Mutations in a minibinder against a Rhodobacterales phage head-tail joining protein

A methionine, set in a loop between a tryptophan and a proline, stands out at the site considered here on the phage head-tail joining protein from Rhodobacterales. The binder was a helical miniprotein of 70 residues.

Target sequence: MRIAARDRKIILLQAVTEENEAGEVIPASWEIYARPWAAYQPVSDGERLRAAAVEQKADARFQVLWMPRLAAVNGAFRLRFDGGDWRITGVKEIGFREGLEITAWRLGKGAS

Starting binder sequence: PSDEEILRRFLEANRRHMPDSLIRRFVAVARELGINIVLAAKMAAAFELESDEEVDRNLASVLEEQRRRQ

Co-folded model of the target and the binder:
């Protein structure tokens, strides 16, 4: 039995906000929030089809070590991996604070 | 083994790289904050840390985790 190793680099980005001239809070830029090592697991063709049936996208799951700083990660964060930008659709805790599983899909296939 | 050697062993076992200046800062800050070096090294190997700021943020989170376990 093979245990998945966390040997792939990912970058988690958090939106930095500012106020516009009307006092509204708007996104200004993206800052590196954390760079955990992850186990990369592409989703199966069957799972991709099932996600698409409910208008969701899922290309892969990333399993990282749980840490208090990472508990804040959600769908408003961005993910960079393998030369591409990924959108997070779900974050699930593995065990009791042992790990996190991040489900994401890749933006702009072929449009780098 | 020294704290620095412990950190280097975890980095090597996980095929991670960390510049010597960051290793020294990591150990110094962990020592100052009373962080268990084995826990810190495990957490360091779980992240890519490339700046003093990243090291400091990682260790703050490690300290929080250490206190939760106690």
């Amino acid at each position: 039995m093979r245990i998945a190793a966390r040997d792939r680099k990912i970058i988690l980005l958090q939106a930095v906000t500012e106020e516009n001239e009307a006092g509204e809070v708007i996104p200004a830029s993206w800052e590196i929030y954390a760079r955990p090592w992850a186990a990369y697991q592409p989703v199966s063709d069957g799972e991709r089809l099932r996600a698409a049936a409910v208008e969701q996208k899922a290309d892969a799951r990333f399993q990282v070590l749980w840490m208090p700083r990472l508990a804040a990660v959600n769908g408003a964060f961005r993910l960079r991996f393998d030369g591409g930008d990924w959108r997070i659709t779900g974050v699930k805790e593995i065990g009791f604070r042992e790990g996190l599983e991040i489900t994401a899909w890749r933006l702009g296939k072929g449009a780098s | 083994p020294s704290d620095e050697e412990i950190l280097r062993r975890f980095l090597e076992a996980n095929r991670r790289h960390m510049p010597d200046s960051l290793i020294r800062r990591f150990v110094a800050v962990a020592r100052e904050l009373g962080i268990n070096i084995v826990l810190a090294a495990k957490m360091a190997a779980a992240f890519e840390l490339e700046s003093d700021e990243e090291v400091d943020r990682n260790l703050a989170s490690v300290l929080e985790e250490q206190r939760r376990r106690q």

All structures and outcomes below were computed rather than measured, so real binding may differ. Each variant carried one mutation in the binder and was compared with the parent, meaning the best design up to that point.

The first variant changed glutamate 48 to tyrosine, in a binder loop. The starting design could not be placed reliably on the target, so none of its residues had known partners. The variant was predicted to lose affinity and was dropped. Its placement was also uncertain, leaving no contacts to explain the loss.

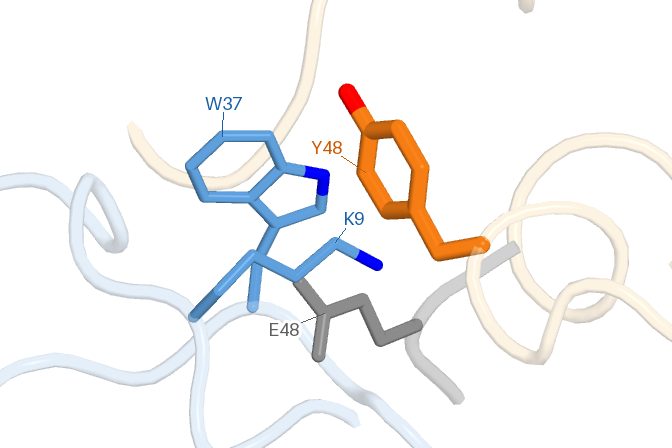
Glutamate 48 to tyrosine, with the old binder laid onto the new pose, the old side chain gray, the new one orange, and target Lys9 and Trp37 blue. In every panel, a dashed line is a polar contact in that particular model; some don't hold up in repeat predictions, and the text doesn't count them.

In the binder's fourth helix, another variant took glutamate 64 to phenylalanine. After this mutation, the predicted affinity was lower. Trading a charge for an aromatic ring produced no defined binding mode, and the starting design remained the parent.

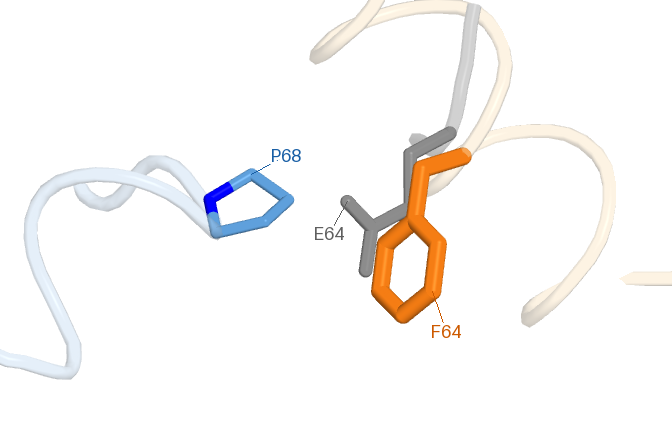
Glutamate 64 to phenylalanine, beside target Pro68.

Earlier in the same helix came glutamate 54 to tryptophan. The computed strength of binding shrank. With the binder's position still unresolved, the loss could not be assigned to either the missing acid or the added bulk.

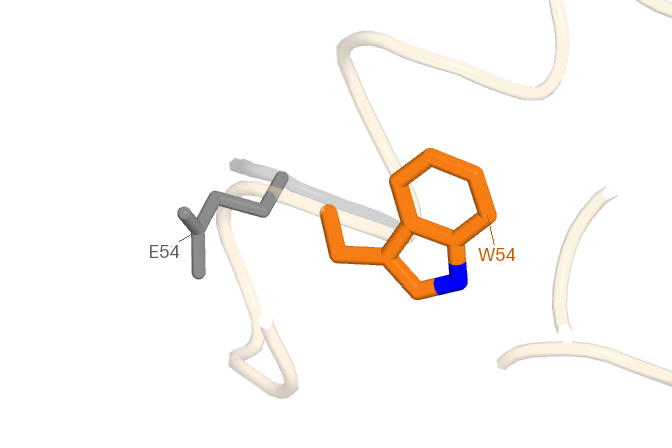
Glutamate 54 to tryptophan, with the old binder laid onto the new pose and no target residue close enough to draw.

Valine 62 to leucine lengthened a hydrophobic side chain in the fourth helix by one carbon. Following this mutation, the modelled complex was about equally stable. The binder still had no dependable placement, and the valine was kept.

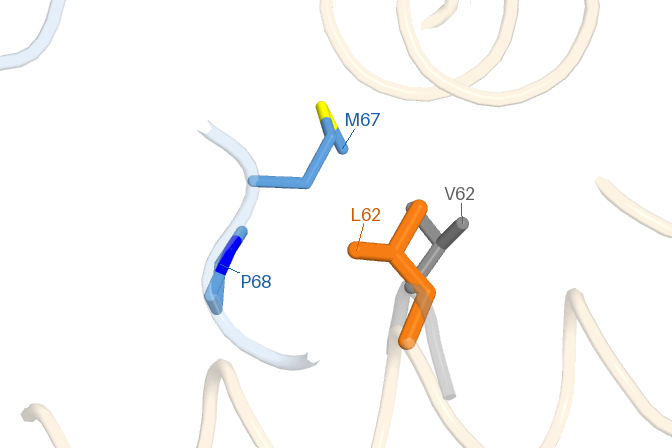
Valine 62 to leucine, with the old binder laid onto the new pose near target Met67 and Pro68.

Phenylalanine 47 to histidine put a smaller, more polar ring in the loop after the third helix. Against the parent, expected affinity came out lower. Reduced hydrophobicity may have mattered, but neither design gave a structure reliable enough to check that.

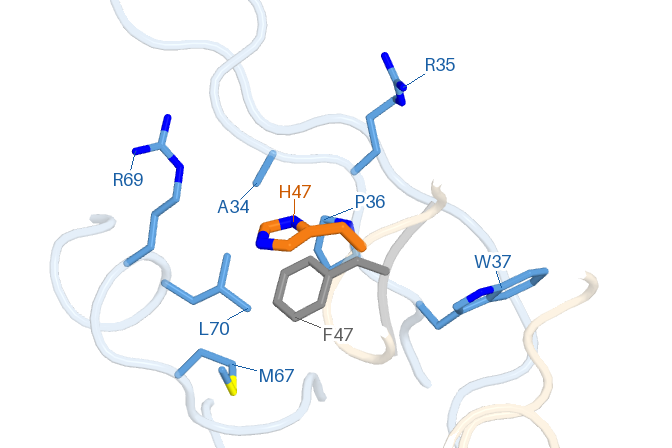
Phenylalanine 47 to histidine, among target residues including Ala34, Pro36, Met67 and Leu70.

In the third helix, methionine 43 to tyrosine replaced a flexible side chain whose partners were likewise unknown. This variant was predicted to gain a great deal of affinity, and it became the parent. The binder now had a defined position, with Tyr43 lying against target Leu65 and Met67 and forming a hydrogen bond to the backbone of target Trp66. Tyrosine probably suited this spot because its ring could cover nonpolar side chains while its hydroxyl could reach the main chain, a combination methionine cannot offer.

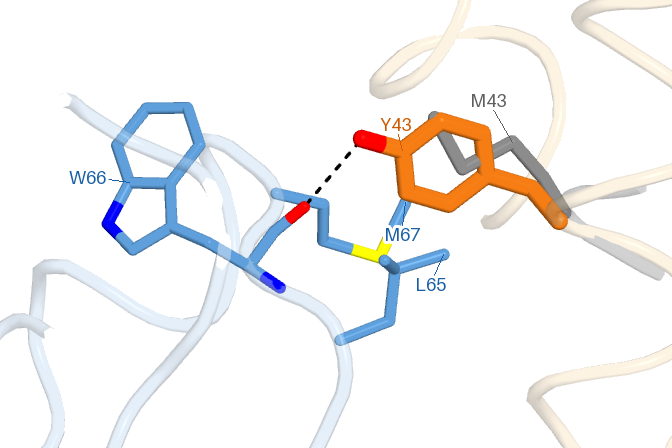
Methionine 43 to tyrosine, with target Leu65, Trp66 and Met67.

With Tyr43 in place, the next mutation was glutamate 48 to proline. In this parent, Glu48 rested against target Lys9 and Arg35, formed salt bridges with both, and shared a backbone hydrogen bond with Arg35. After the mutation, predicted affinity was far lower. The binder lost its defined position, plausibly because proline has neither a negative charge nor a backbone amide hydrogen, and also restricts the shape of a loop.

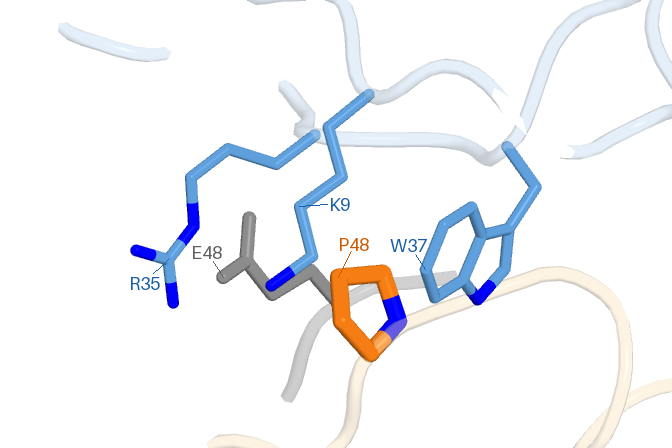
Glutamate 48 to proline, with target Lys9, Arg35 and Trp37.

Glutamate 48 to tyrosine then came up again, this time removing the partner of target Lys9 and Arg35 from the Tyr43 parent. The modelled strength of binding shrank sharply, and no reliable placement remained. Tyrosine can still make ordinary backbone hydrogen bonds, so the missing negative charge was the simplest explanation common to all the substitutions here.

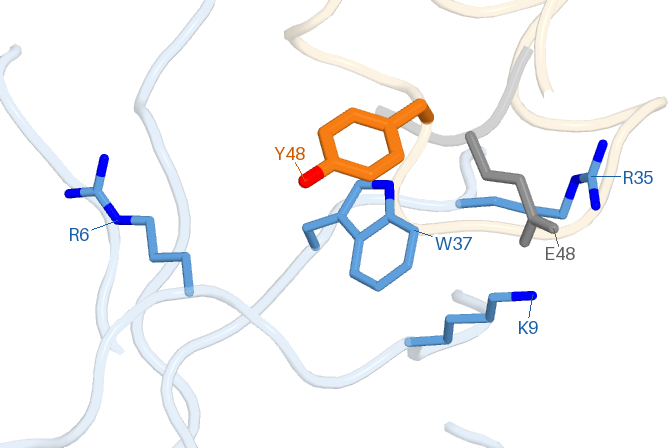
Glutamate 48 to tyrosine, laid onto the parent's pose beside target Arg6, Lys9, Arg35 and Trp37.

Serine 61 to asparagine altered a fourth-helix residue that touched target Met67 and hydrogen bonded to the backbone of target Arg69. Following the mutation, the complex was predicted to be much less stable. Asn61 nevertheless kept those interactions and added packing against Arg69, so the contacts did not explain the loss. The larger amide may have fitted poorly in a space suited to serine.

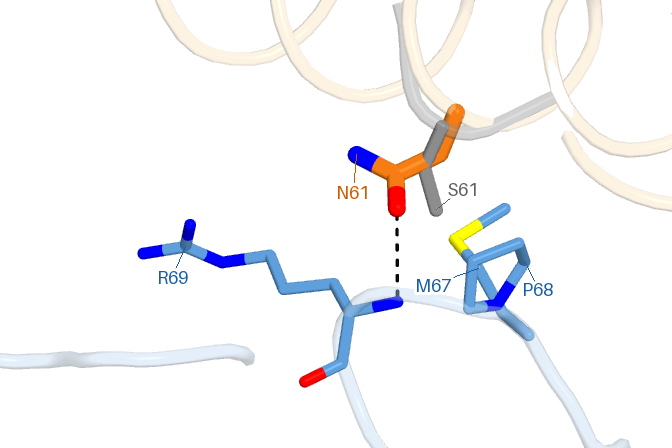
Serine 61 to asparagine, with target Met67, Pro68 and Arg69.

Glutamate 12 to arginine reversed a charge in the first helix, where the glutamate had no consistent contact with the target. Relative to the parent, computed affinity was higher, and Arg12 was carried forward with Tyr43 as the new parent. The arginine had no lasting partner on the target either. Any benefit was presumably indirect, perhaps through the binder's own fold or charge distribution.

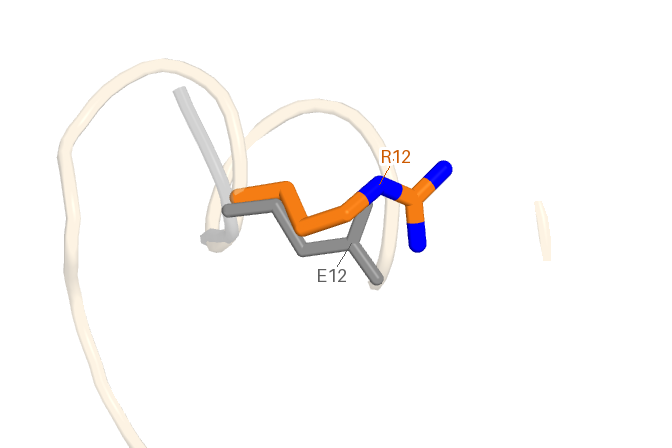
Glutamate 12 to arginine, with no target residue near enough to show.

Lysine 42 to glutamate reversed a charge in the third helix, where the lysine lay against target Leu65. The variant was expected to keep roughly the parent's affinity and was not adopted. Glu42 also touched Leu65, which suggested that this contact relied on the carbon stretch of the side chain more than on the charge at its tip.

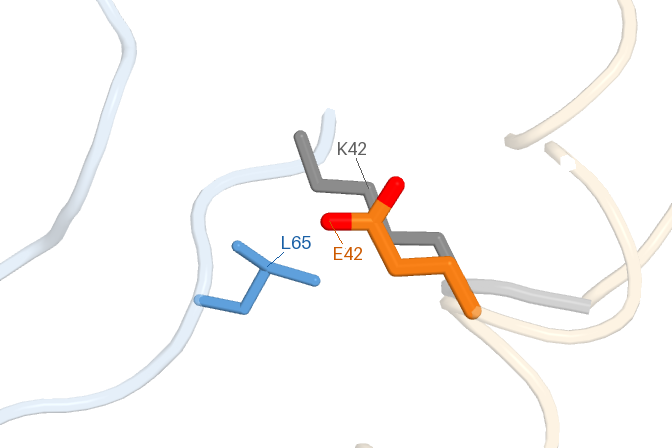
Lysine 42 to glutamate, beside target Leu65.

Arginine 57 to proline removed a fourth-helix side chain that leaned on target Arg69, holding like charges close together. After this mutation, modelled affinity was much lower. The binder could no longer be positioned with confidence. Proline probably distorted the helix, at a cost greater than any relief from charge repulsion.

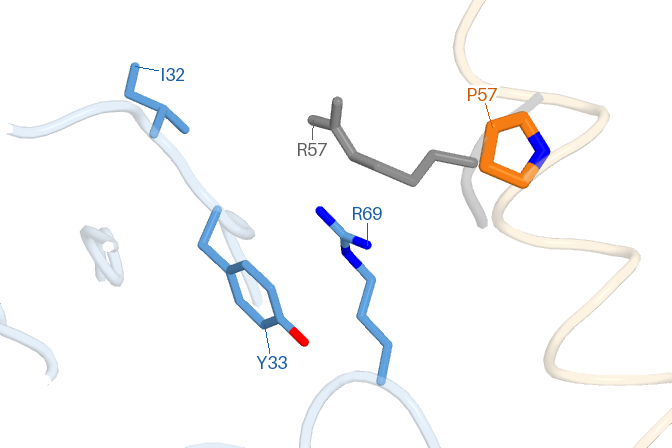
Arginine 57 to proline, with target Ile32, Tyr33 and Arg69.

Valine 62 to phenylalanine enlarged a residue that only grazed target Met67. The predicted strength of binding fell steeply. Phe62 did pack against Met67, and binder Glu65 gained a salt bridge to target Arg97, but binder Glu64 lost its contact with target Pro68 and binder Arg68 stopped packing against Arg97. The ring may have shifted the end of the helix. The smaller leucine had been about neutral, although in a parent with no defined placement.

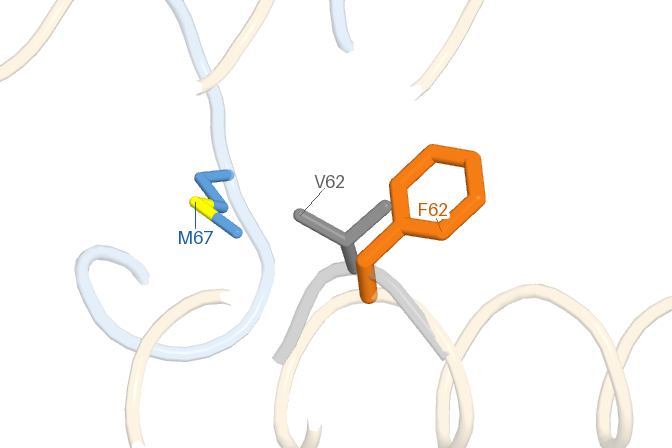
Valine 62 to phenylalanine, beside target Met67.

Glutamate 50 to methionine changed a loop residue that lay against target Arg35 and formed a salt bridge with it. Following the mutation, the computed complex was far less stable. Its arrangement also became uncertain. Methionine has a similar reach but no charge, so the pairing with Arg35 was probably what mattered.

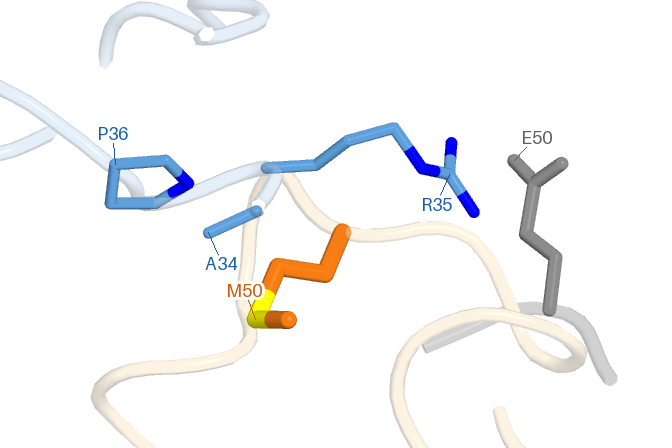
Glutamate 50 to methionine, laid onto the parent's pose beside target Ala34, Arg35 and Pro36.

At the end of the third helix came alanine 46 to tryptophan. The alanine touched target Leu65, and its backbone hydrogen bonded to that of target Trp37. This variant was predicted to lose much of its affinity. No clear binding mode survived, most likely because an indole was too bulky for a place where the main chains approached so closely.

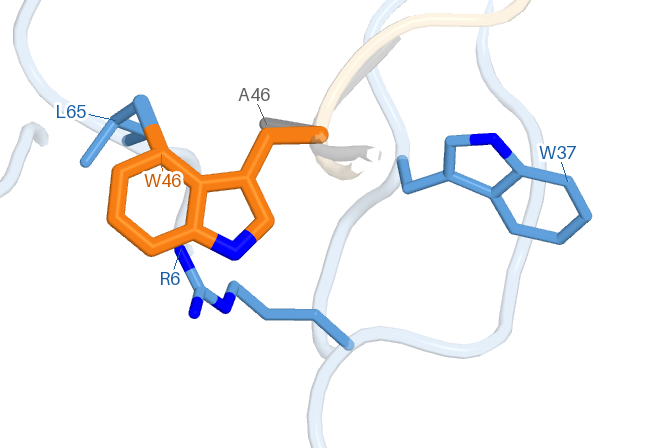
Alanine 46 to tryptophan, with target Arg6, Trp37 and Leu65.

Glutamate 64 to aspartate shortened a side chain that rested on target Pro68 while preserving its charge. After the mutation, expected affinity was lower. Asp64 still reached Pro68, so no lost contact accounted for the result. Aspartate's weaker tendency to form a helix may have contributed.

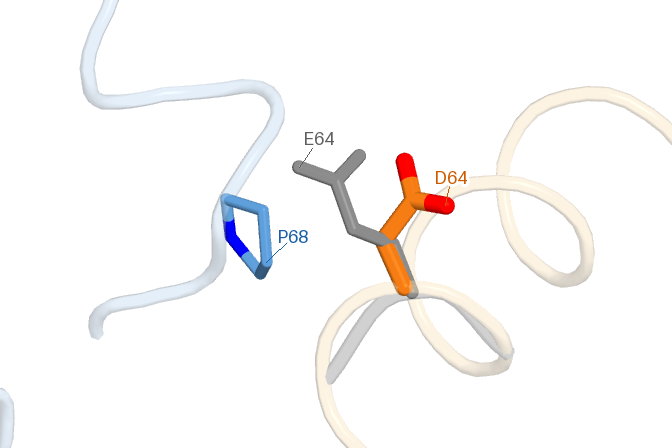
Glutamate 64 to aspartate, beside target Pro68.

Alanine 46 to tyrosine placed a different ring at the position that met target Leu65 and the Trp37 backbone. The computed strength of binding shrank greatly. Tyr46 preserved those interactions and also reached target Arg6, so the contacts alone gave no reason for the drop. Taken with the tryptophan result, it suggested that a large ring strained this close approach even when it could be accommodated.

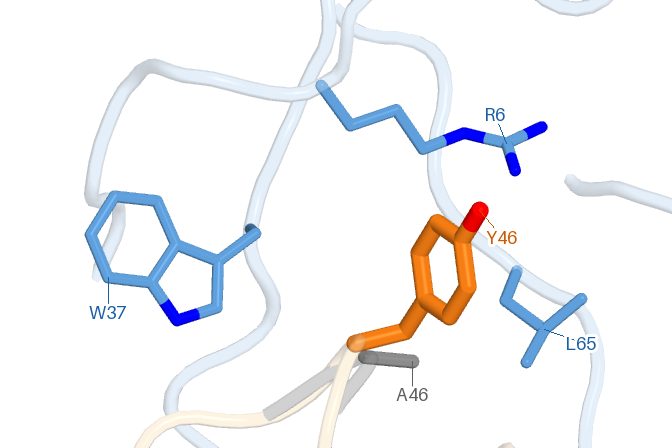
Alanine 46 to tyrosine, with target Arg6, Trp37 and Leu65.

Glutamate 64 to tryptophan exchanged the acid lying on target Pro68 for a broad aromatic surface. Following this mutation, the modelled complex was much less stable. Aromatic rings often stack well on proline, but Trp64 made no persistent contact with the target. The helix may not have presented it at a suitable angle.

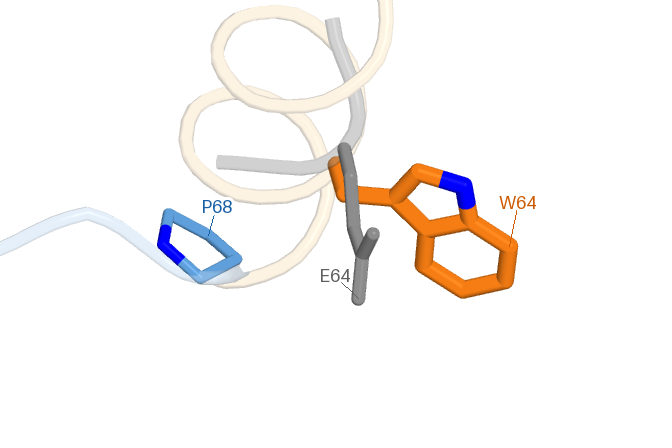
Glutamate 64 to tryptophan, with target Pro68.

Glutamate 64 to tyrosine put a phenol ring in place of the same acid next to target Pro68. Compared with the parent, predicted affinity was far lower. Tyr64 did touch Pro68, so that contact was evidently not enough. Since phenylalanine, aspartate and tryptophan had also done worse than their parents, glutamate may have offered the best mix of length, helix preference and negative charge near an arginine-rich surface.

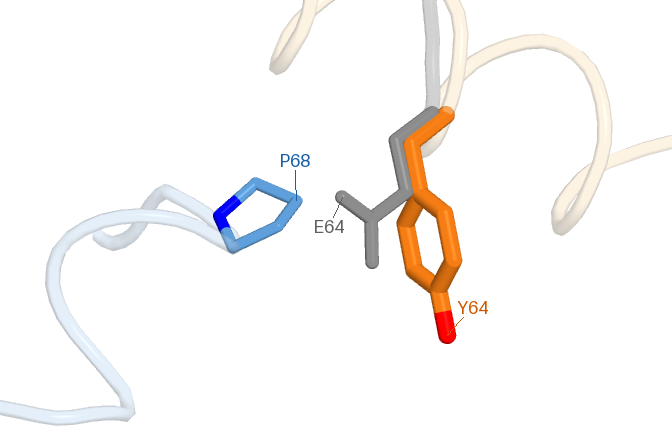
Glutamate 64 to tyrosine, beside target Pro68.

The best design overall combined methionine 43 to tyrosine with glutamate 12 to arginine. It was predicted to bind far better than the starting design, with a confidently modelled interface.

Final binder sequence: PSDEEILRRFLRANRRHMPDSLIRRFVAVARELGINIVLAAKYAAAFELESDEEVDRNLASVLEEQRRRQ

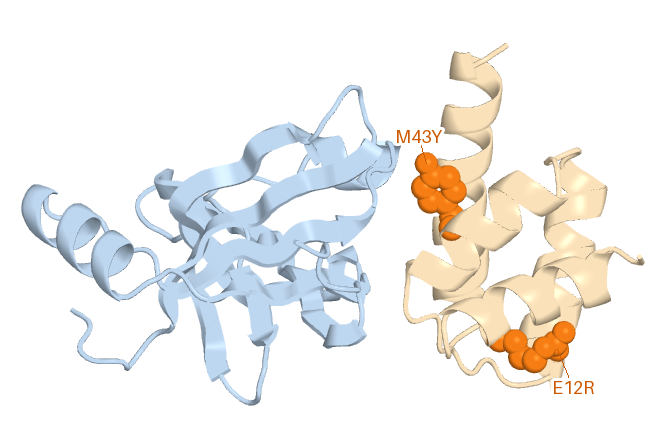
The whole final complex, with the target pale blue, the binder pale orange, and the side chains that differ from the start as orange spheres.

For this target, the predictions favored a binder that covered the hydrophobic patch around target Leu65 and Met67 while hydrogen bonding to the nearby backbone. Tyrosine at binder position 43 did both and gave the largest predicted gain. Binder Phe47 extended the nonpolar contact across target Ala34, Pro36, Met67 and Leu70. Beside that patch, the predictions favored acids, with binder Glu48 pairing with target Lys9 and Arg35, and binder Glu50 and Glu54 also pairing with Arg35. Binder Arg16, which was never varied, lay against target Trp37 and hydrogen bonded to the backbone of target Arg6.

Where the chains came close, the predictions favored small binder residues, namely Ala46 and Ser61, along with a modest aliphatic side chain at position 62. Glutamate was preferred at position 64, position 42 tolerated either charge, and arginine was better than glutamate at position 12, away from the interface. The changes to avoid were removing the acids facing target Arg35, putting proline in the binding loop or fourth helix, and adding aromatic rings at positions 46, 62 or 64. Several variants made new contacts and still lost predicted affinity, so touching more of the target was not in itself a sign of a better design.